# Substitutions in a minibinder against a lipocalin-like protein

The starting design is a helical minibinder of 93 residues, modelled against a lipocalin-like domain-containing protein from Sphingobacteriaceae. All structures here are computed, and every statement about binding is a prediction drawn from them, not a measurement.

Target: MINIKTLSCTSLSLILMYACTSGNNGADLQKEVTGLYASESENTFDYFKDTLEIKANQDGKLDVTVIANWSSAKEDDPQRPTNKVAGEWNNHGKGETLVGELQASDTTIRIAHPMYNTVDILKVDLEAGTLEYPTKDGAVVYQKVR

Starting binder: SESEVERLLKLIRKFANILQDFISKLGQSFQFVRLVRDAEEKLERIAKKVRKGEEFSPKEQEVLEFMERHGGDPDSVDEATIIALAAMLDAIA

Here is the predicted structure of the unmutated complex.
């Protein structure tokens, strides 16, 4: 990774070489982030499995869809609202396709939610093959599976 | 008392169903799915306190009062109210 501070002190010929390389980083990053990503997480009572699909779209942005959203109780508990049975996975459905904007400067995908006027931010790690959604006590990690 | 416990658990069950329906209907915003999942966890903790006869924290009491205010007409519970409830639940330590 090339540090911006290093570029500010370099000769003109080095700047021209970096400009050519930097011009390709955004397109390469977009291609590299497409795929299917899976996460597994839990809280006190439930396990969760989510699958995220990222595709390139015609506008040079990303189509982002949660294509699977599952939960399963850790223990049988008929007193919970849905008569939870341990080991049974409940499908909460597939989400609508949203538009993600890739920011090469900080390696994030920014996903607007027009209905709520909010933005989700995913941190990309190409070497690990992950997308990371930060939470108050850590992160949900989506691992590339295809 | 046992009748008060039953009343509170019925109220909690109503709002737990509303939260679960919210996920199923509104899909897949990362922040809202996480908010609702965290809220469901907090609501189950409150339910367990009710069953054990434990005292509620000030924030838990605020949630119970909010649910009592809105629980008389479940058809009047709109998205803004559901999001407010979830945010109140998430704020519980």
């Amino acid at each position: 990774m090339i540090n911006i501070k290093t570029l500010s002190c370099t000769s003109l010929s080095l700047i021209l070489m970096y400009a050519c390389t930097s011009g390709n980083n955004g397109a390469d990053l977009q291609k590299e982030v497409t795929g299917l990503y899976a996460s597994e997480s839990e809280n006190t009572f439930d396990y969760f499995k989510d699958t995220l699909e990222i595709k390139a779209n015609q506008d040079g942005k990303l189509d982002v869809t949660v294509i699977a959203n599952w939960s399963s109780a850790k223990e049988d508990d008929p007193q919970r609202p849905t008569n939870k049975v341990a080991g049974e996975w409940n499908n909460h459905g597939k989400g609508e396709t949203l538009v993600g904007e890739l920011q090469a400067s900080d390696t994030t995908i920014r996903i607007a939610h027009p209905m709520y006027n909010t933005v989700d931010i995913l941190k990309v790690d190409l070497e690990a093959g992950t997308l990371e959604y930060p939470t108050k006590d850590g992160a949900v990690v989506y691992q590339k599976v295809r | 008392s046992e009748s008060e416990v039953e009343r509170l658990l019925k109220l909690i069950r109503k709002f737990a169903n509303i939260l679960q329906d919210f996920i199923s209907k509104l899909g897949q915003s990362f922040q809202f799915v996480r908010l609702v999942r965290d809220a469901e966890e907090k609501l189950e903790r409150i339910a367990k306190k009710v069953r054990k006869g434990e005292e509620f924290s000030p924030k838990e009491q605020e949630v119970l009062e909010f649910m009592e205010r809105h629980g008389g007409d479940p058809d009047s519970v709109d998205e803004a109210t559901i999001i407010a409830l979830a945010a109140m639940l998430d704020a519980i330590a």

The binder's helix 2 lies across the target's strands and adjoining loops, with helix 1, the loop after it and helix 4 adding contacts. Each variant is made from the incumbent, the best design so far, and compared with it.

1. Is E41->R worth making in the binder? Probably not: binding is predicted to fall sharply. E41, on helix 2, packs against the target's N43, T44 and F45 and hydrogen-bonds to T44, including its backbone. The arginine variant has no reliable pose, suggesting that this loop needs the shorter, hydrogen-bond-accepting carboxylate.

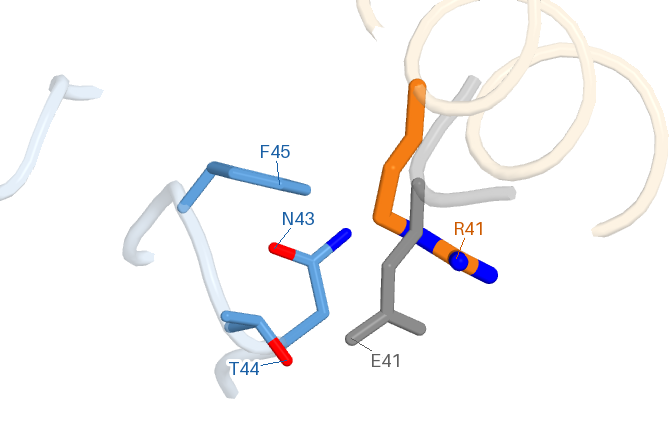
E41->R beside target N43, T44 and F45, with the old side chain gray, the new one orange and target residues blue. Each close-up shows one of several predicted models, with close polar atoms joined by dashes; the text counts only contacts that most of the models share.

2. Does E44->K make the binder less sticky in the model? Yes, much less. E44, on helix 2, packs on target F45 and R80, near the like-charged D77. Lysine removes that repulsion but keeps only the F45 contact, and the pose shifts. A positive charge may be unwelcome beside the target's R80.

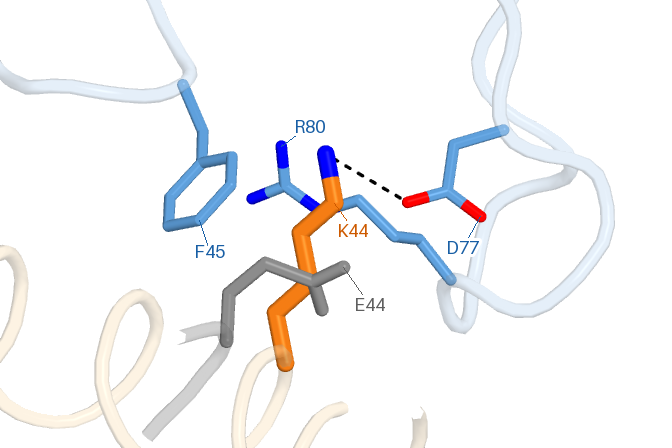
E44->K with target F45, D77 and R80.

3. Could D90->E boost binding? No, it is predicted to stay level. D90, on helix 4, forms a salt bridge with target K136, which the longer glutamate only grazes. That bridge seems to contribute little, and the incumbent stays.

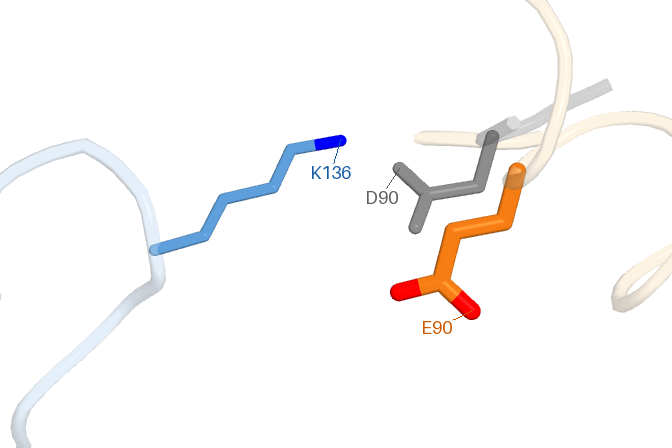
D90->E with target K136.

4. Would R37->N pay off? Probably not: a large loss of binding is predicted. From helix 2, R37 packs on target F48, forms a salt bridge with D50 and hydrogen-bonds to N69. With asparagine, no trustworthy pose emerges, plausibly because it lacks both the reach and the charge.

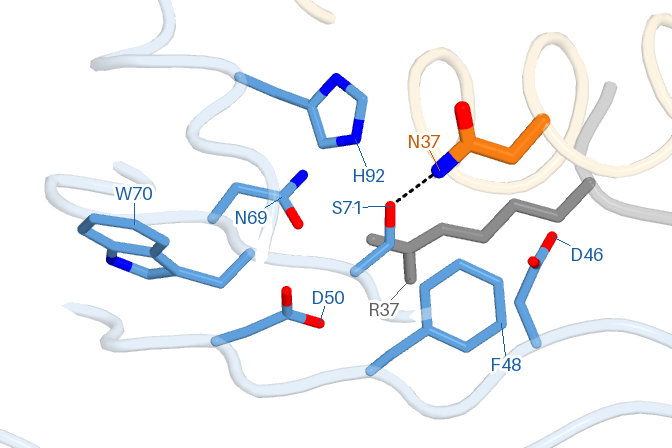
R37->N with target F48, D50 and N69.

5. With R37->H, does the modelled grip loosen? Yes, it loosens. Histidine keeps the contacts with target F48 and N69 and adds a backbone hydrogen bond to N43, but the salt bridge to D50 goes. This points to the charge pair as an important part of arginine's contribution.

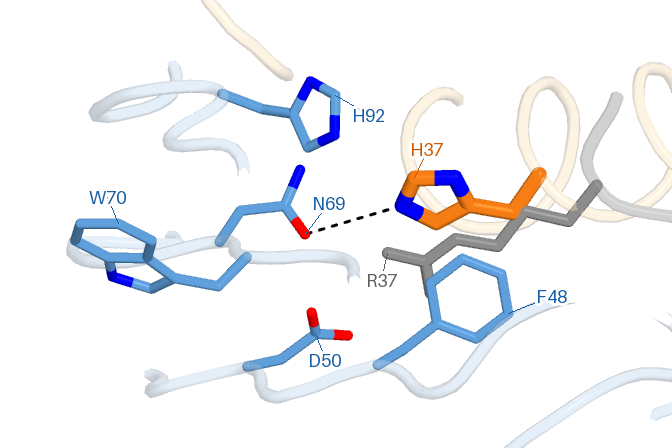
R37->H with target F48, D50 and N69.

6. Could I83->L strengthen binding? No, it is expected to hold steady. I83, on helix 4, packs on target Y116, while leucine makes no lasting contact. That packing appears dispensable, and the incumbent stands.

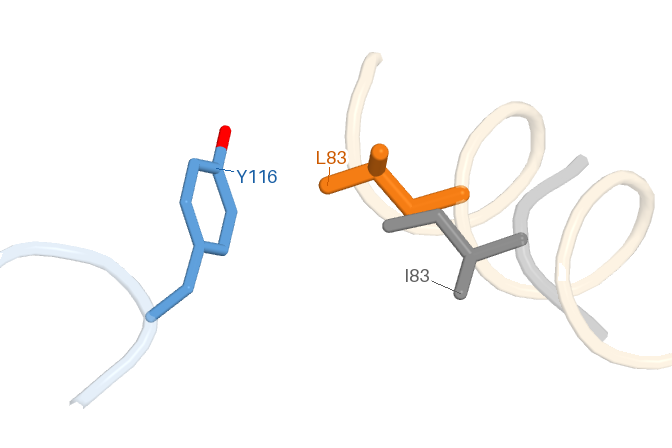
I83->L with target Y116.

7. Is F30->L worthwhile? Probably, yes: a gain in binding is predicted. F30, at the start of helix 2, packs on target L52, V66, D120, L122 and Y133, with a backbone hydrogen bond to D120. Leucine retains just the L122 and Y133 packing. The shorter contact list does not explain the gain, though a smaller hydrophobic group may fit more easily. This variant becomes the incumbent.

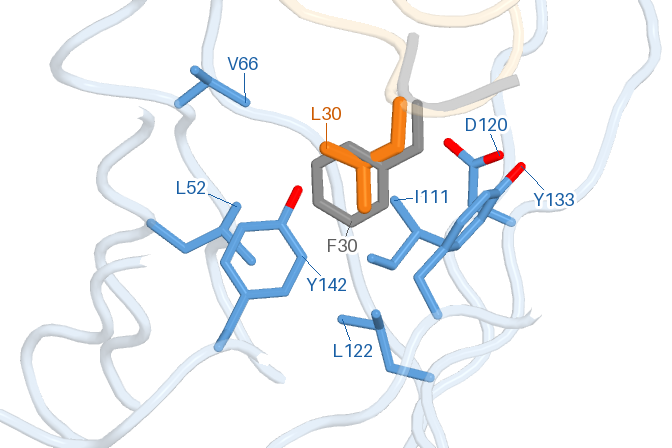
F30->L with target L52, V66, D120, L122 and Y133.

8. Does Q28->D weaken the predicted hold on the target? No, it strengthens it. In the incumbent, Q28, in the loop before helix 2, packs only on target G95. Aspartate also packs on E96 and H113 and hydrogen-bonds to H113, so a short acceptor may anchor the loop better. D28 is carried forward.

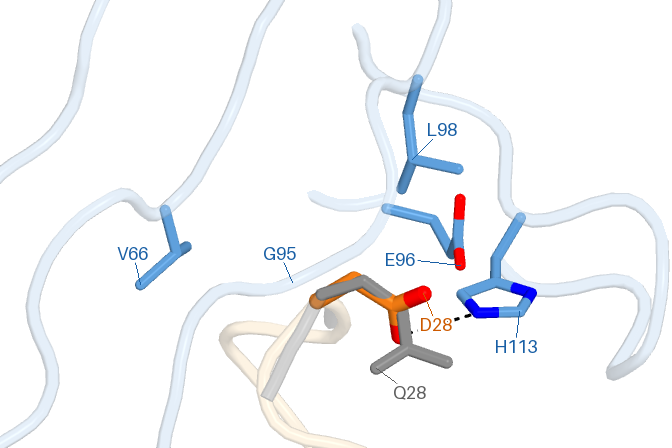
Q28->D with target G95, E96 and H113.

9. Could Q20->E, R34->Y and E44->L together improve binding? Yes, a gain is predicted. On helix 1, position 20 trades packing on target H92 for salt bridges with R80 and K84 and packing on P81. On helix 2, position 34 keeps target Y133, swaps T135 for V140 and gains a hydrogen bond to Y142. L44 still packs on target F45 and R80 but gives up the salt bridge E44 makes with R80 in the incumbent. The credit cannot be divided, and all three substitutions enter the incumbent.

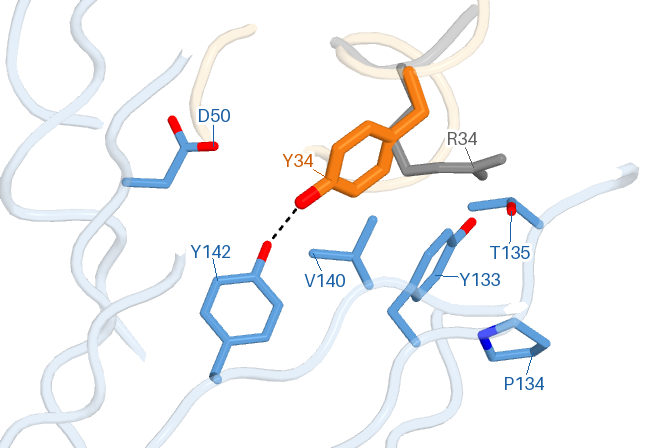
R34->Y with target Y133, T135, V140 and Y142.

10. Is the combination of F32->W, R37->F and D90->Q worth having? Probably not: predicted binding drops steeply. W32, on helix 2, packs on target Y116 as F32 does. F37 packs on target F48, S71 and H92 but loses the polar links to D50 and N69. Q90 keeps a backbone hydrogen bond to target K136 without the salt bridge. Earlier variants make position 37 the main suspect, though this one cannot isolate it.

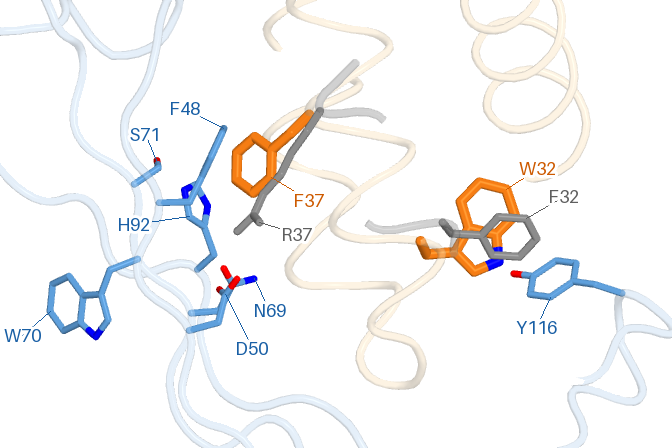
R37->F and F32->W with target F48, D50, N69, S71, H92 and Y116.

11. Is the E20->W variant predicted to be less sticky? Yes, it is. Tryptophan packs on target P81, T82 and H92 and hydrogen-bonds to T82, but forfeits the salt bridges to R80 and K84. Extra surface apparently cannot replace charge pairing at this basic loop.

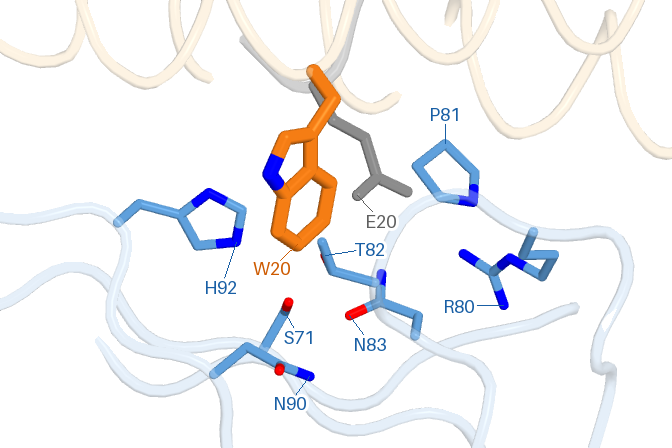
E20->W with target R80, P81, T82 and H92.

12. Could R37->H raise binding in the present incumbent? No, a reduction is predicted. Histidine keeps only the packing on target F48, losing D50 and N69. The binder's Y34 picks up a hydrogen bond to target D50, but that seems a poor substitute for arginine's salt bridge.

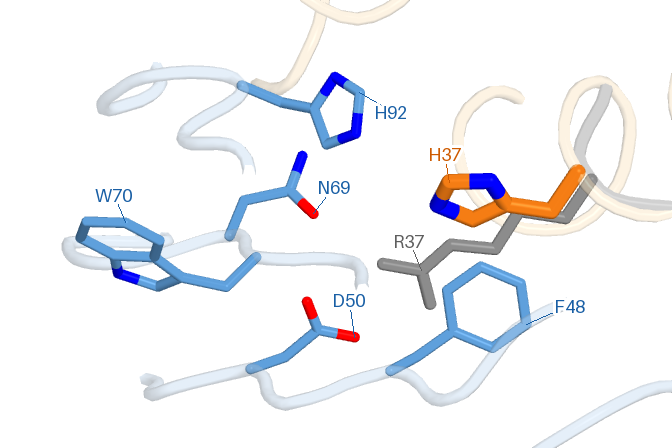
R37->H with target F48, D50 and N69.

13. Would L44->K be a useful change? Probably not: binding is expected to fall heavily. Lysine keeps the packing on target F45 and R80 and even forms a salt bridge with D77. However, it puts a positive charge near R80, which loses its bridge to the binder's E20. As in variant 2, the cost of crowding R80 seems to dominate.

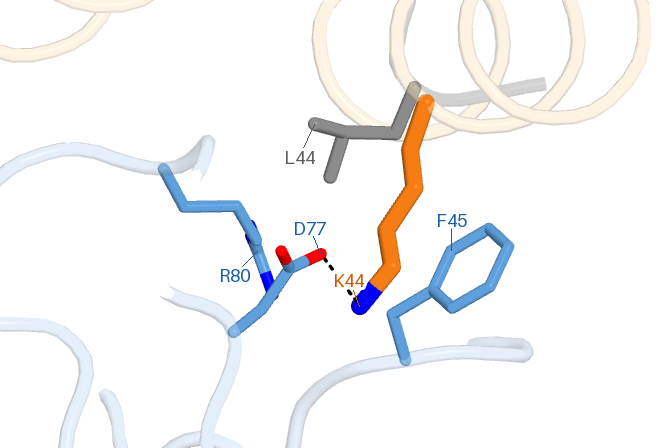
L44->K with target F45, D77 and R80.

14. Does L26->Q cost any stickiness in the model? No, it is about equally sticky. L26, in the loop after helix 1, packs on target Y116. Glutamine does too and adds a hydrogen bond, perhaps merely replacing one it could make with water. The incumbent keeps L26.

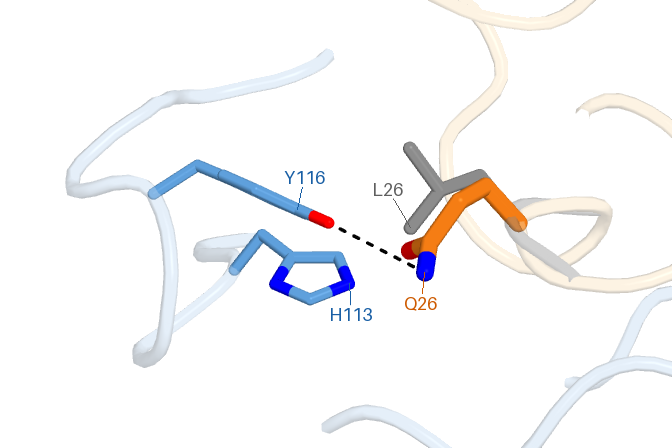
L26->Q with target H113 and Y116.

15. Could E20->R tighten binding? No, it is predicted to weaken. Arginine gives up the bridges to target R80 and K84 and the packing on P81, and only brushes T82. Together with variant 11, this suggests that the loop prefers an acidic partner.

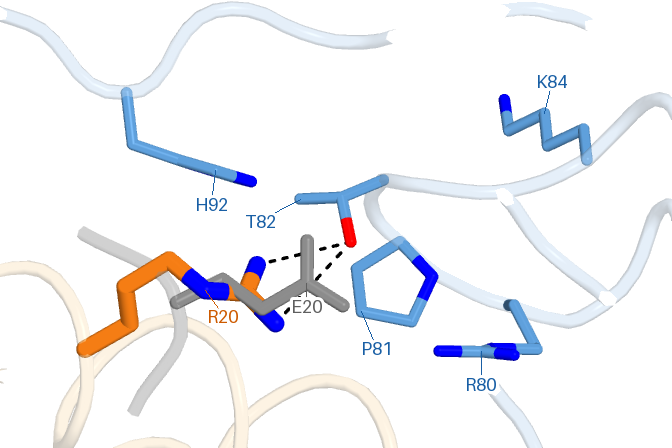
E20->R with target R80, P81, T82 and K84.

16. Is S24->A worth adopting? Not for binding: no change is expected. S24, on helix 1, hydrogen-bonds to the backbone of target H92, a residue alanine hardly reaches. The bond appears to add little, and the incumbent is unchanged.

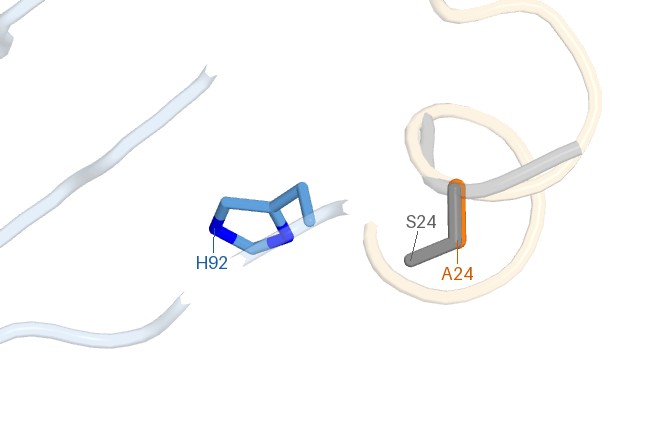
S24->A with target H92.

The best design is variant 9, carrying Q20->E, Q28->D, F30->L, R34->Y and E44->L. It is predicted to bind far better than the start, and its modelled interface is confident.

Final binder: SESEVERLLKLIRKFANILEDFISKLGDSLQFVYLVRDAEEKLLRIAKKVRKGEEFSPKEQEVLEFMERHGGDPDSVDEATIIALAAMLDAIA

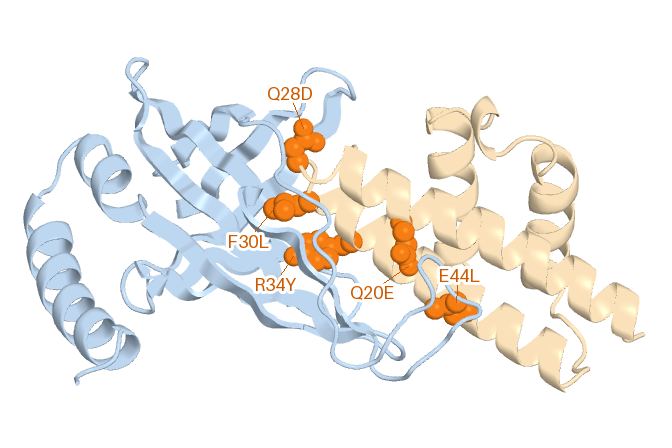
The final complex, with the target pale blue, the binder pale orange and side chains that differ from the start as orange spheres.

The predictions favor an interface carried by helix 2. They call for arginine at binder position 37, reaching target F48, D50 and N69, and glutamate at 41, hydrogen-bonding to target T44. At the helix's start, they prefer leucine at 30 against target L122 and Y133, and aspartate at loop position 28 beside target H113. On helix 1, they favor glutamate at 20, facing target R80 and K84. Tyrosine at 34, among target Y133, V140 and Y142, and leucine at 44, on target F45, belong to the best design, though neither is tested alone.

The predictions argue against positive charge at binder positions 20, 41 and 44, tryptophan at 20, and replacements for R37 that abandon the salt bridge to target D50. Binder positions 24, 26, 83 and 90 tolerate the modest single substitutions tried, with no predicted gain.